The target is a DUF4258 domain-containing protein from Chloroflexota: MQIIYTRHARQRMKKRKVTTKQVEETLTYPDKVEPGDNGGDIAIRRYGGREVRVIYGEPEENNYVVYTVIKPRIR

The starting binder is a nanobody: EVQLVESGGGLVQAGGSLGLSCSASGLTLSIRINGWYRQAPGKQREFVARIYPNDVTYYADTVKGRFTISRDNAKNTVYLQMNSLKPEDTAVYYCSSFLLFGPVYWGQGTLVTVSS

Co-folded model of the target and the binder:
């Protein structure tokens, strides 16, 4: 299994200070997984007062493609 | 040698239930991402259910509420309990096991036929 990051995902990871380690942890040990609006999935993991949300797809059986990340506050 | 072996497939009437199991040898399922996929005749293989090492589960929309994935670490076995079966669930069901940076292992599949 490989992880491929789009250019957009890498830009969002830099902006929101989400590391590749956090993406990997979220994809392997999510607190929950939800369907996305456009056919992808959303893996979600808590990190203190925020959560990391990884929006990804599996266009081929052996590849995850990370489309973007979100780091909202937990209220 | 790594081996995943599915069992429990068969013929069942619509509305019925069936339990599948996937026994592993040569790898430890408790530390891996495990899943069930299915392939109907003339269709591509599709995702059914996944269980993570921390026991979080995720289901395809078409099976949510009817199917349950579980794992017994002591038996090194993953299960798929299928309830309220429909003819559209007819397929060969495959178990899989992977880590993010390793090969994906597949079983040989078990046929489930749901008659109307």
């Amino acid at each position: 299994m490989q992880i491929i990051y789009t250019r957009h995902a890498r830009q969002r990871m830099k902006k929101r200070k989400v590391t590749t380690k956090q993406v990997e942890e979220t994809l392997t040990y999510p607190d929950k997984v939800e369907p996305g609006d456009n056919g992808g999935d959303i893996a979600i993991r808590r990190y203190g007062g925020r959560e990391v949300r990884v929006i990804y797809g599996e266009p081929e059986e052996n590849n995850y493609v990370v489309y973007t990340v979100i780091k909202p506050r937990i209220r | 040698e790594v081996q995943l072996v599915e069992s429990g497939g068969g013929l069942v009437q619509a509305g019925g239930s069936l339990g599948l199991s996937c026994s592993a040898s040569g790898l430890t399922l408790s530390i891996r991402i495990n899943g069930w996929y299915r392939q109907a005749p003339g269709k591509q293989r599709e995702f059914v259910a996944r269980i993570y090492p921390n026991d979080v589960t995720y289901y395809a929309d078409t099976v949510k509420g009817r199917f349950t994935i579980s794992r017994d670490n002591a038996k090194n076995t993953v299960y798929l309990q299928m309830n309220s079966l429909k003819p559209e669930d007819t397929a060969v069901y495959y178990c899989s096991s992977f880590l993010l940076f390793g090969p994906v292992y597949w079983g040989q599949g078990t046929l489930v036929t749901v008659s109307s």

The site combines a helix bearing Glu24 and Thr28, the loop at Tyr29 and Pro30, and strands that present Met1, Ile3, Val33 and Tyr64, with acidic Asp41, Glu58 and Glu61 nearby. Numbering is sequential along each chain, not by an antibody scheme. Nothing here has been made or assayed, so structures and binding effects alike are predictions.

The run begins with Pro53Leu in CDR2, where the proline rests against the target's Tyr29. This variant likely binds far more loosely than the parent sequence. Leucine reaches both Thr28 and Tyr29, and binder Tyr52 gains a hydrogen bond to target Tyr56, so contacts don't explain the loss. Proline's rigid ring may be what shapes the loop.

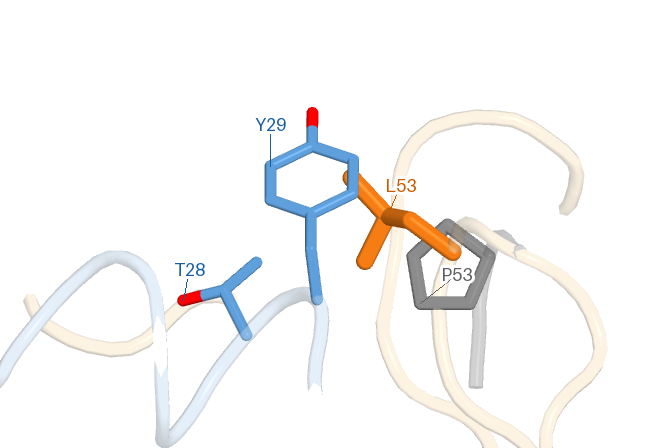
Pro53Leu beside Thr28 and Tyr29, with the old side chain gray, the new one orange and target residues blue. Here and below, any dashes link polar atoms that lie close in one sampled model; the text follows the consensus of the predictions, so the two can differ.

Leu100Thr and Phe101Tyr alter CDR3, where the leucine lies against the target's Glu24 and Tyr64, and the phenylalanine against Ile3 and Glu24. Predicted binding after these mutations is much weaker. The variant has no reliable placement on the target. Both changes add polarity at a partly hydrophobic patch, but their effects can't be separated.

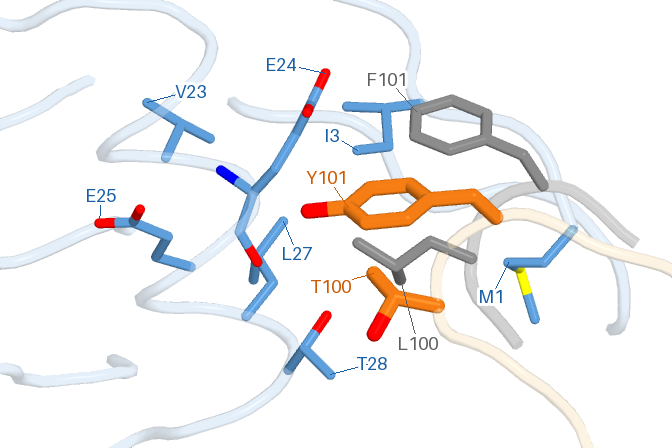
Leu100Thr and Phe101Tyr, laid onto the parent's pose, near Ile3, Glu24 and Leu27.

Next come Asn54Tyr and Gly102Trp. The asparagine touches target Tyr29 and hydrogen bonds to the Pro30 backbone, while the glycine makes a backbone hydrogen bond with Met1. The pair sharply diminishes modelled binding. No clear pose emerges, perhaps because a large ring can't fit where one or both loops approach the target's main chain.

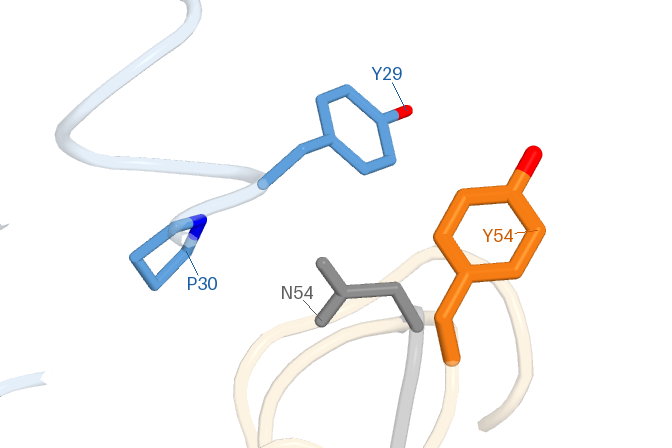
Asn54Tyr, laid onto the parent's pose, beside Tyr29 and Pro30.

Tyr52Val replaces the CDR2 ring that covers the target's Pro30 and Val33. The binder is likely far looser than the parent. Its position becomes uncertain; valine is hydrophobic, but probably too short to span that surface.

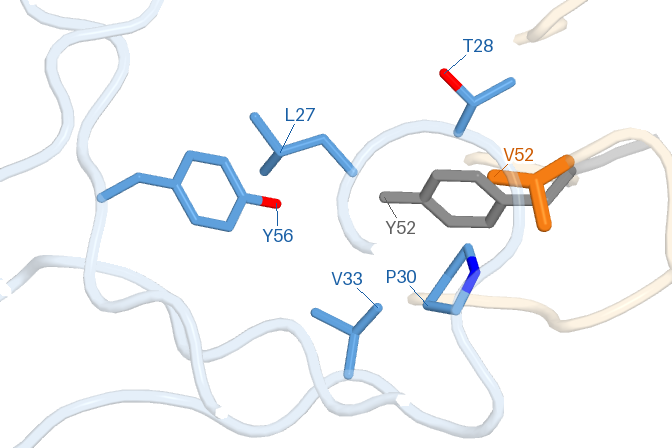
Tyr52Val, laid onto the parent's pose, near Pro30 and Val33.

Leu99Lys changes a CDR3 residue that only grazes target Met1. Binding after this mutation is predicted to be stronger, and the variant becomes the parent sequence. Lysine is just as peripheral, and target Glu61 actually loses its salt bridge to binder Arg45 and its contact with Trp106. The contacts offer no explanation, though added positive charge may suit this acidic site.

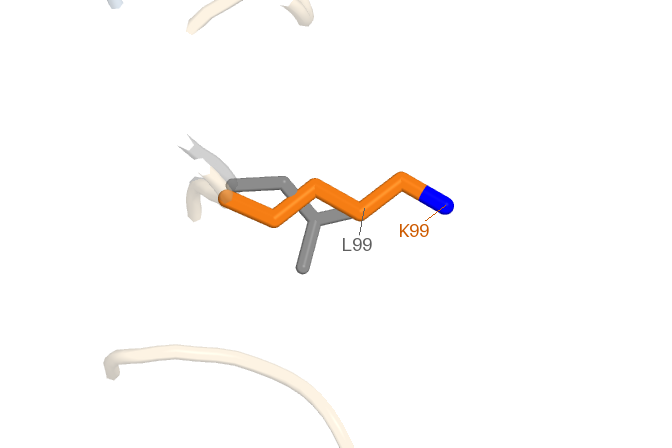
Leu99Lys, with no target residue close enough to be drawn.

Now consider Asn54Gly with Tyr58Arg. The asparagine holds the target's Tyr29 and Pro30 backbone; the tyrosine lies across Val33, Glu34, Pro35 and Asp41, hydrogen bonding to the aspartate. Computed binding is greatly diminished. No convincing complex forms. Arginine might seem suited to the acids, but it is no substitute for a flat ring's packing, and glycine gives up the asparagine's hydrogen bond. Either could be responsible.

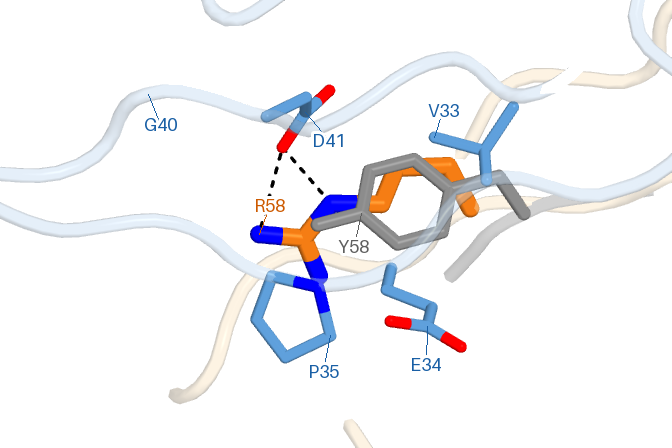
Tyr58Arg near Val33, Glu34, Pro35 and Asp41.

Arg50Gln is paired with Tyr58Arg, replacing both that tyrosine and the CDR2 arginine that forms a salt bridge with target Glu58. This binder is also likely far looser than the parent. Its pose is unresolved, and neutral glutamine can't make the salt bridge. Two poor results with Arg58 cast suspicion on it, although neither isolates it.

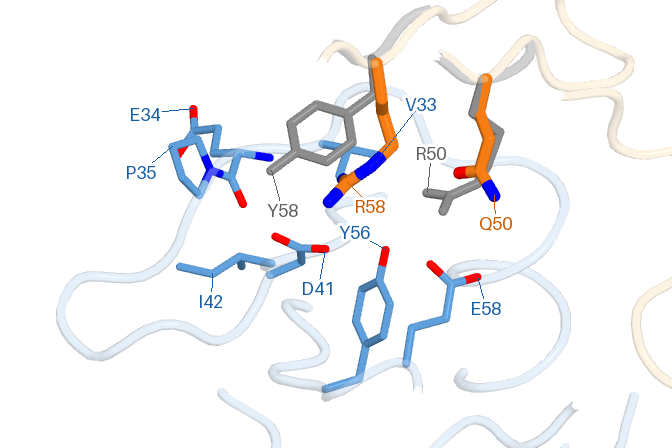
Arg50Gln and Tyr58Arg, laid onto the parent's pose, near Val33, Asp41 and Glu58.

Leu100Ile reshapes a side chain that now touches the target's Ile3, Glu24 and Tyr64. Predicted binding is about the same, so leucine stays. Isoleucine drops Glu24 but keeps Ile3 and Tyr64, suggesting that the hydrophobic contacts matter more.

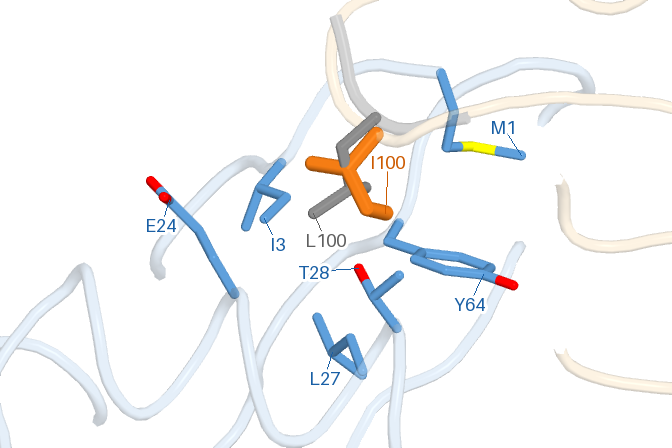
Leu100Ile among Ile3, Glu24 and Tyr64.

Tyr52Phe takes the hydroxyl off the ring over target Pro30 and Val33. Modelled binding is enhanced, and this becomes the parent sequence. Phenylalanine keeps both contacts, while binder Arg45 regains its salt bridge to Glu61 and Pro53 reaches target Thr28. The ring seems to do the work, and a largely nonpolar surface may accept it more readily without a hydroxyl to desolvate.

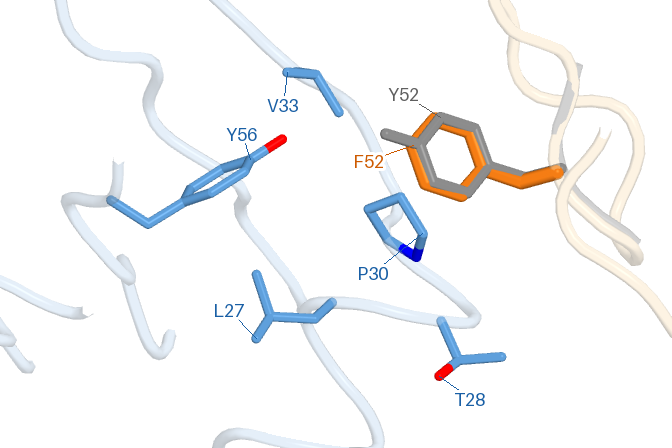
Tyr52Phe against Pro30 and Val33.

Arg50Lys swaps the partner of target Glu58 for another cation. The binder is likely on par with the parent, which is retained. Lysine keeps the salt bridge, probably the essential feature, and binder Tyr37 gains contact with Glu61. However, binder Ile33 leaves Thr28, Phe98 leaves Tyr64, and Phe101 loses a backbone hydrogen bond to Met1.

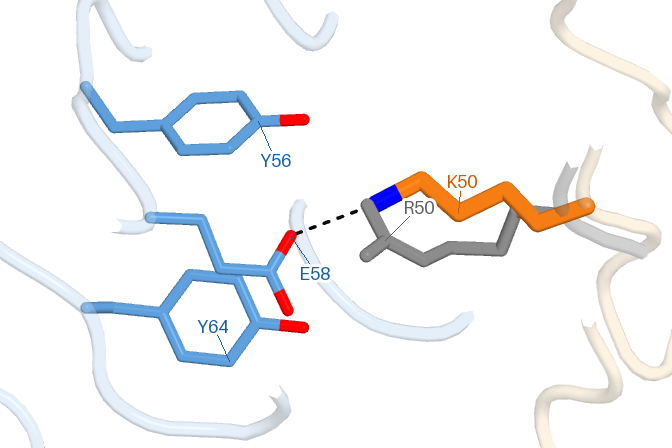
Arg50Lys near Tyr56, Glu58 and Tyr64.

Val104Thr changes a CDR3 residue resting on the target's Met1 and Asn62. Expected binding is essentially unchanged, and valine is kept. Threonine trades that packing for a hydrogen bond to Asn62, while binder Leu100 picks up Met1. The exchange looks roughly even.

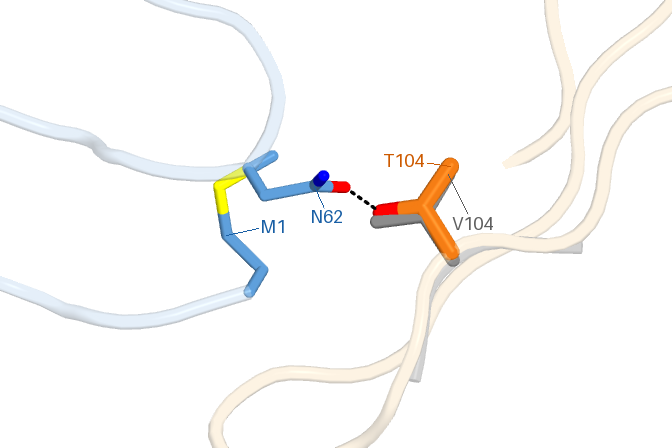
Val104Thr beside Met1 and Asn62.

Phe52Ser puts a small polar residue in place of the ring on target Pro30 and Val33. It severely diminishes predicted binding. As with valine, no dependable pose is found, which strengthens the case that this position needs a broad aromatic face.

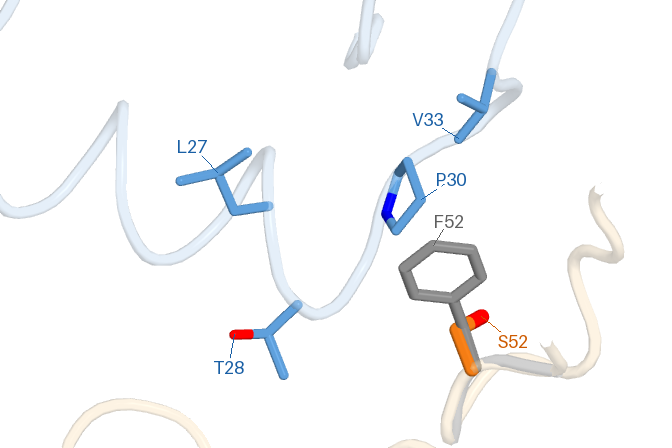
Phe52Ser, laid onto the parent's pose, near Pro30 and Val33.

Ile33Leu and Phe52Tyr change the CDR1 residue touching target Thr28 and the ring over Pro30 and Val33. The variant is likely on par with the parent and isn't carried forward. Both new residues keep those contacts. Leucine may offset the hydroxyl's return, or the preference for phenylalanine may be modest.

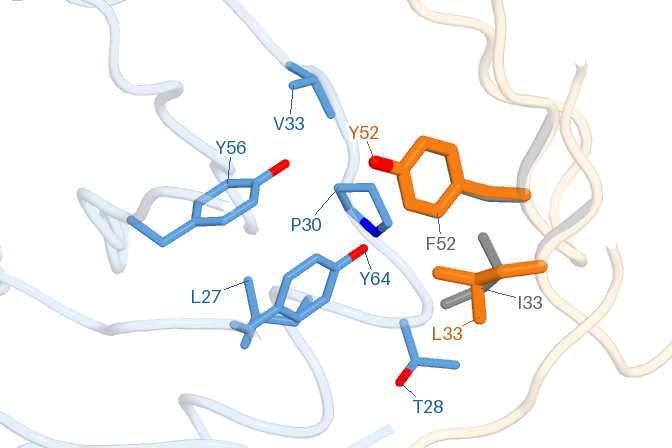
Ile33Leu and Phe52Tyr near Thr28, Pro30 and Val33.

Arg32Asn and Ile33Thr both fall in CDR1, where the arginine has no persistent target contact and the isoleucine touches Thr28. Binding after the pair is predicted to be stronger, making this the parent sequence. Neither new residue contacts the target consistently, but binder Arg45 now packs against Glu61 and Leu100 against Met1. A smaller CDR1 surface may let the other loops settle, though neither mutation can be credited alone.

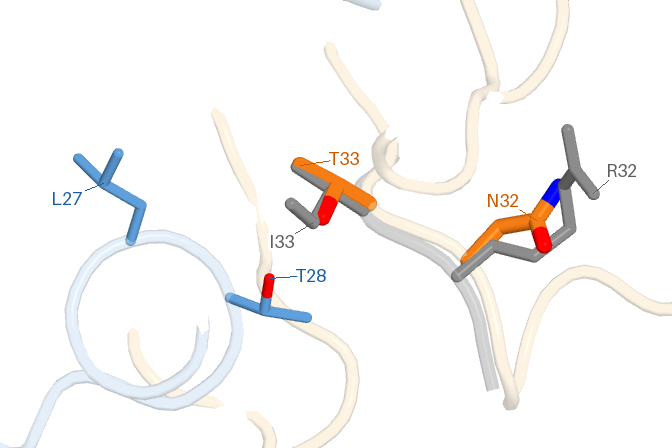
Arg32Asn and Ile33Thr near Leu27 and Thr28.

Pro53His replaces the proline that now sits against the target's Thr28 and Tyr29. Computed binding is greatly diminished. Histidine keeps both contacts and even hydrogen bonds to Tyr29, but binder Val56 loses target Asp31. As with leucine, the likely cost is in loop shape, which an extra contact doesn't repay.

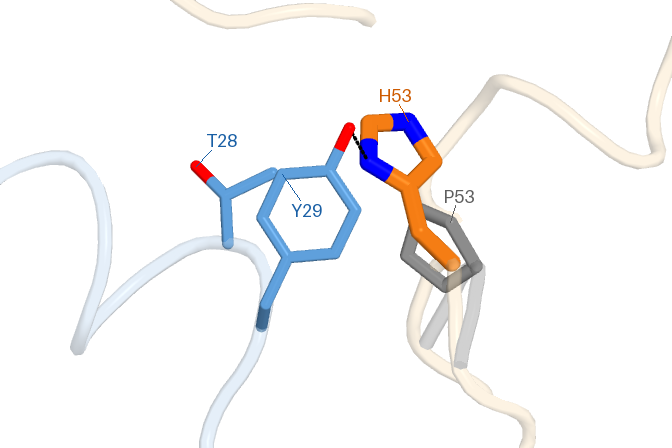
Pro53His beside Thr28 and Tyr29.

Val56Ile and Gly102Asn enlarge the CDR2 valine on target Pro30 and Asp31 and the glycine whose backbone bonds to Met1. The binder is likely far looser than the parent. Those interactions survive, but packing is lost between binder Phe101 and Ile3, Val104 and Asn62, and Arg45 and Glu61. The losses cluster around CDR3, hinting that a side chain at 102 disturbs the loop, though isoleucine can't be excluded.

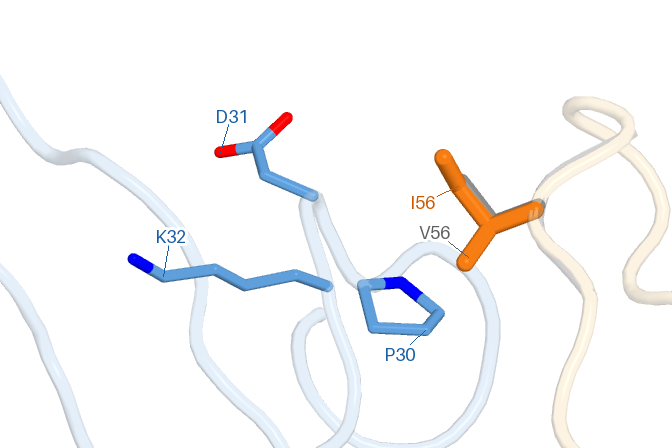
Val56Ile beside Pro30, Asp31 and Lys32.

Arg50Lys and Leu100Ile are now combined, changing the salt bridge partner of target Glu58 and the leucine among Met1, Ile3, Glu24 and Tyr64. Predicted binding is weaker. The salt bridge persists, but isoleucine misses Ile3, binder Tyr37 loses its hydrogen bond to Glu58, and Phe98 shifts from Met1 to Asn62, among other rearrangements. Each mutation was neutral alone in an earlier parent, so small costs may add up, or the altered background may matter.

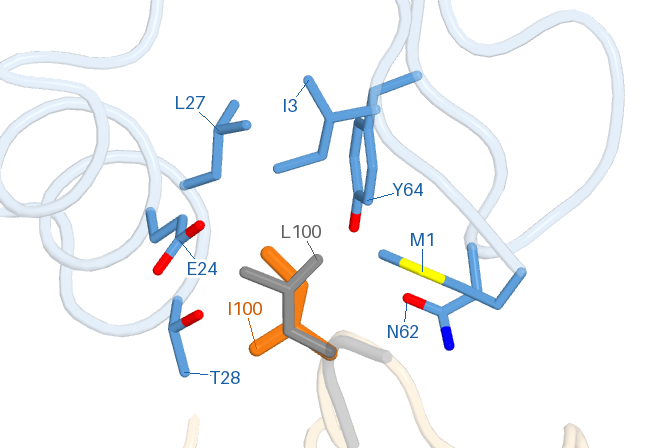
Leu100Ile among Met1, Ile3, Glu24 and Tyr64.

Phe101Asp replaces a ring that lies against the target's Ile3 and Glu24, at a position whose backbone hydrogen bonds to Met1. Modelled binding is about unaffected, and phenylalanine stays. Aspartate loses the packing and brings a like charge near Glu24, yet the backbone bond holds and binder Lys99 adds another to Met1. Main-chain pairing may matter more here than the side chain.

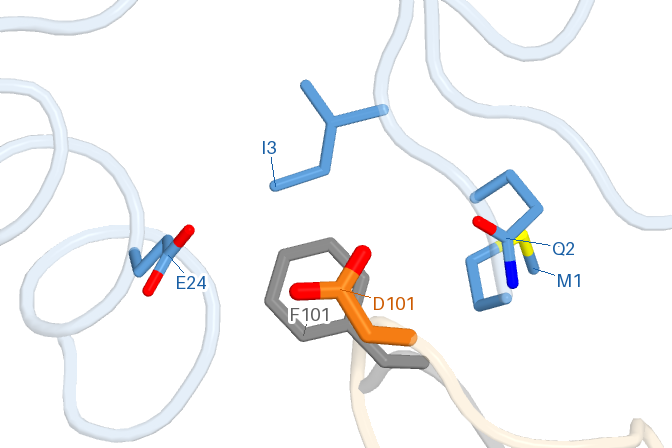
Phe101Asp near Met1, Ile3 and Glu24.

The best design carries Arg32Asn, Ile33Thr, Tyr52Phe and Leu99Lys. It has a confidently modelled interface and is predicted to bind far better than the starting nanobody: EVQLVESGGGLVQAGGSLGLSCSASGLTLSINTNGWYRQAPGKQREFVARIFPNDVTYYADTVKGRFTISRDNAKNTVYLQMNSLKPEDTAVYYCSSFKLFGPVYWGQGTLVTVSS

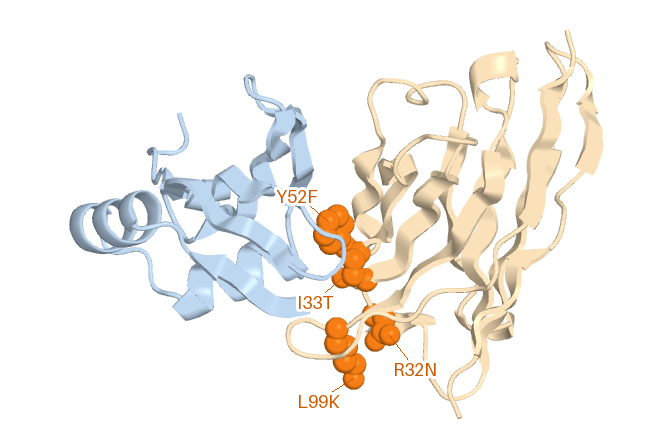
The final complex, target pale blue and binder pale orange, with side chains that differ from the start as orange spheres.

The predictions favor a binder whose CDR2 fits closely along the target from Thr28 to Pro35. That means an aromatic ring at 52, preferably phenylalanine, over Pro30 and Val33, and proline at 53. Asn54 against the Pro30 backbone and Tyr58 reaching Asp41 are best kept, although they were only changed alongside other residues. Target Glu58 appears to want a cation at binder position 50, with arginine the safer choice, and framework Arg45 pairs with Glu61.

In CDR3, the favored arrangement has a leucine-sized hydrophobic residue at 100 against Ile3 and Tyr64, backbone hydrogen bonds to Met1, and probably glycine at 102. Position 101 tolerates aspartate and 104 threonine. At the margins, the predictions prefer lysine at 99 and the polar pair Asn32 and Thr33. They argue against shrinking residue 52, replacing Pro53, or stacking conservative mutations on the assumption that each is free.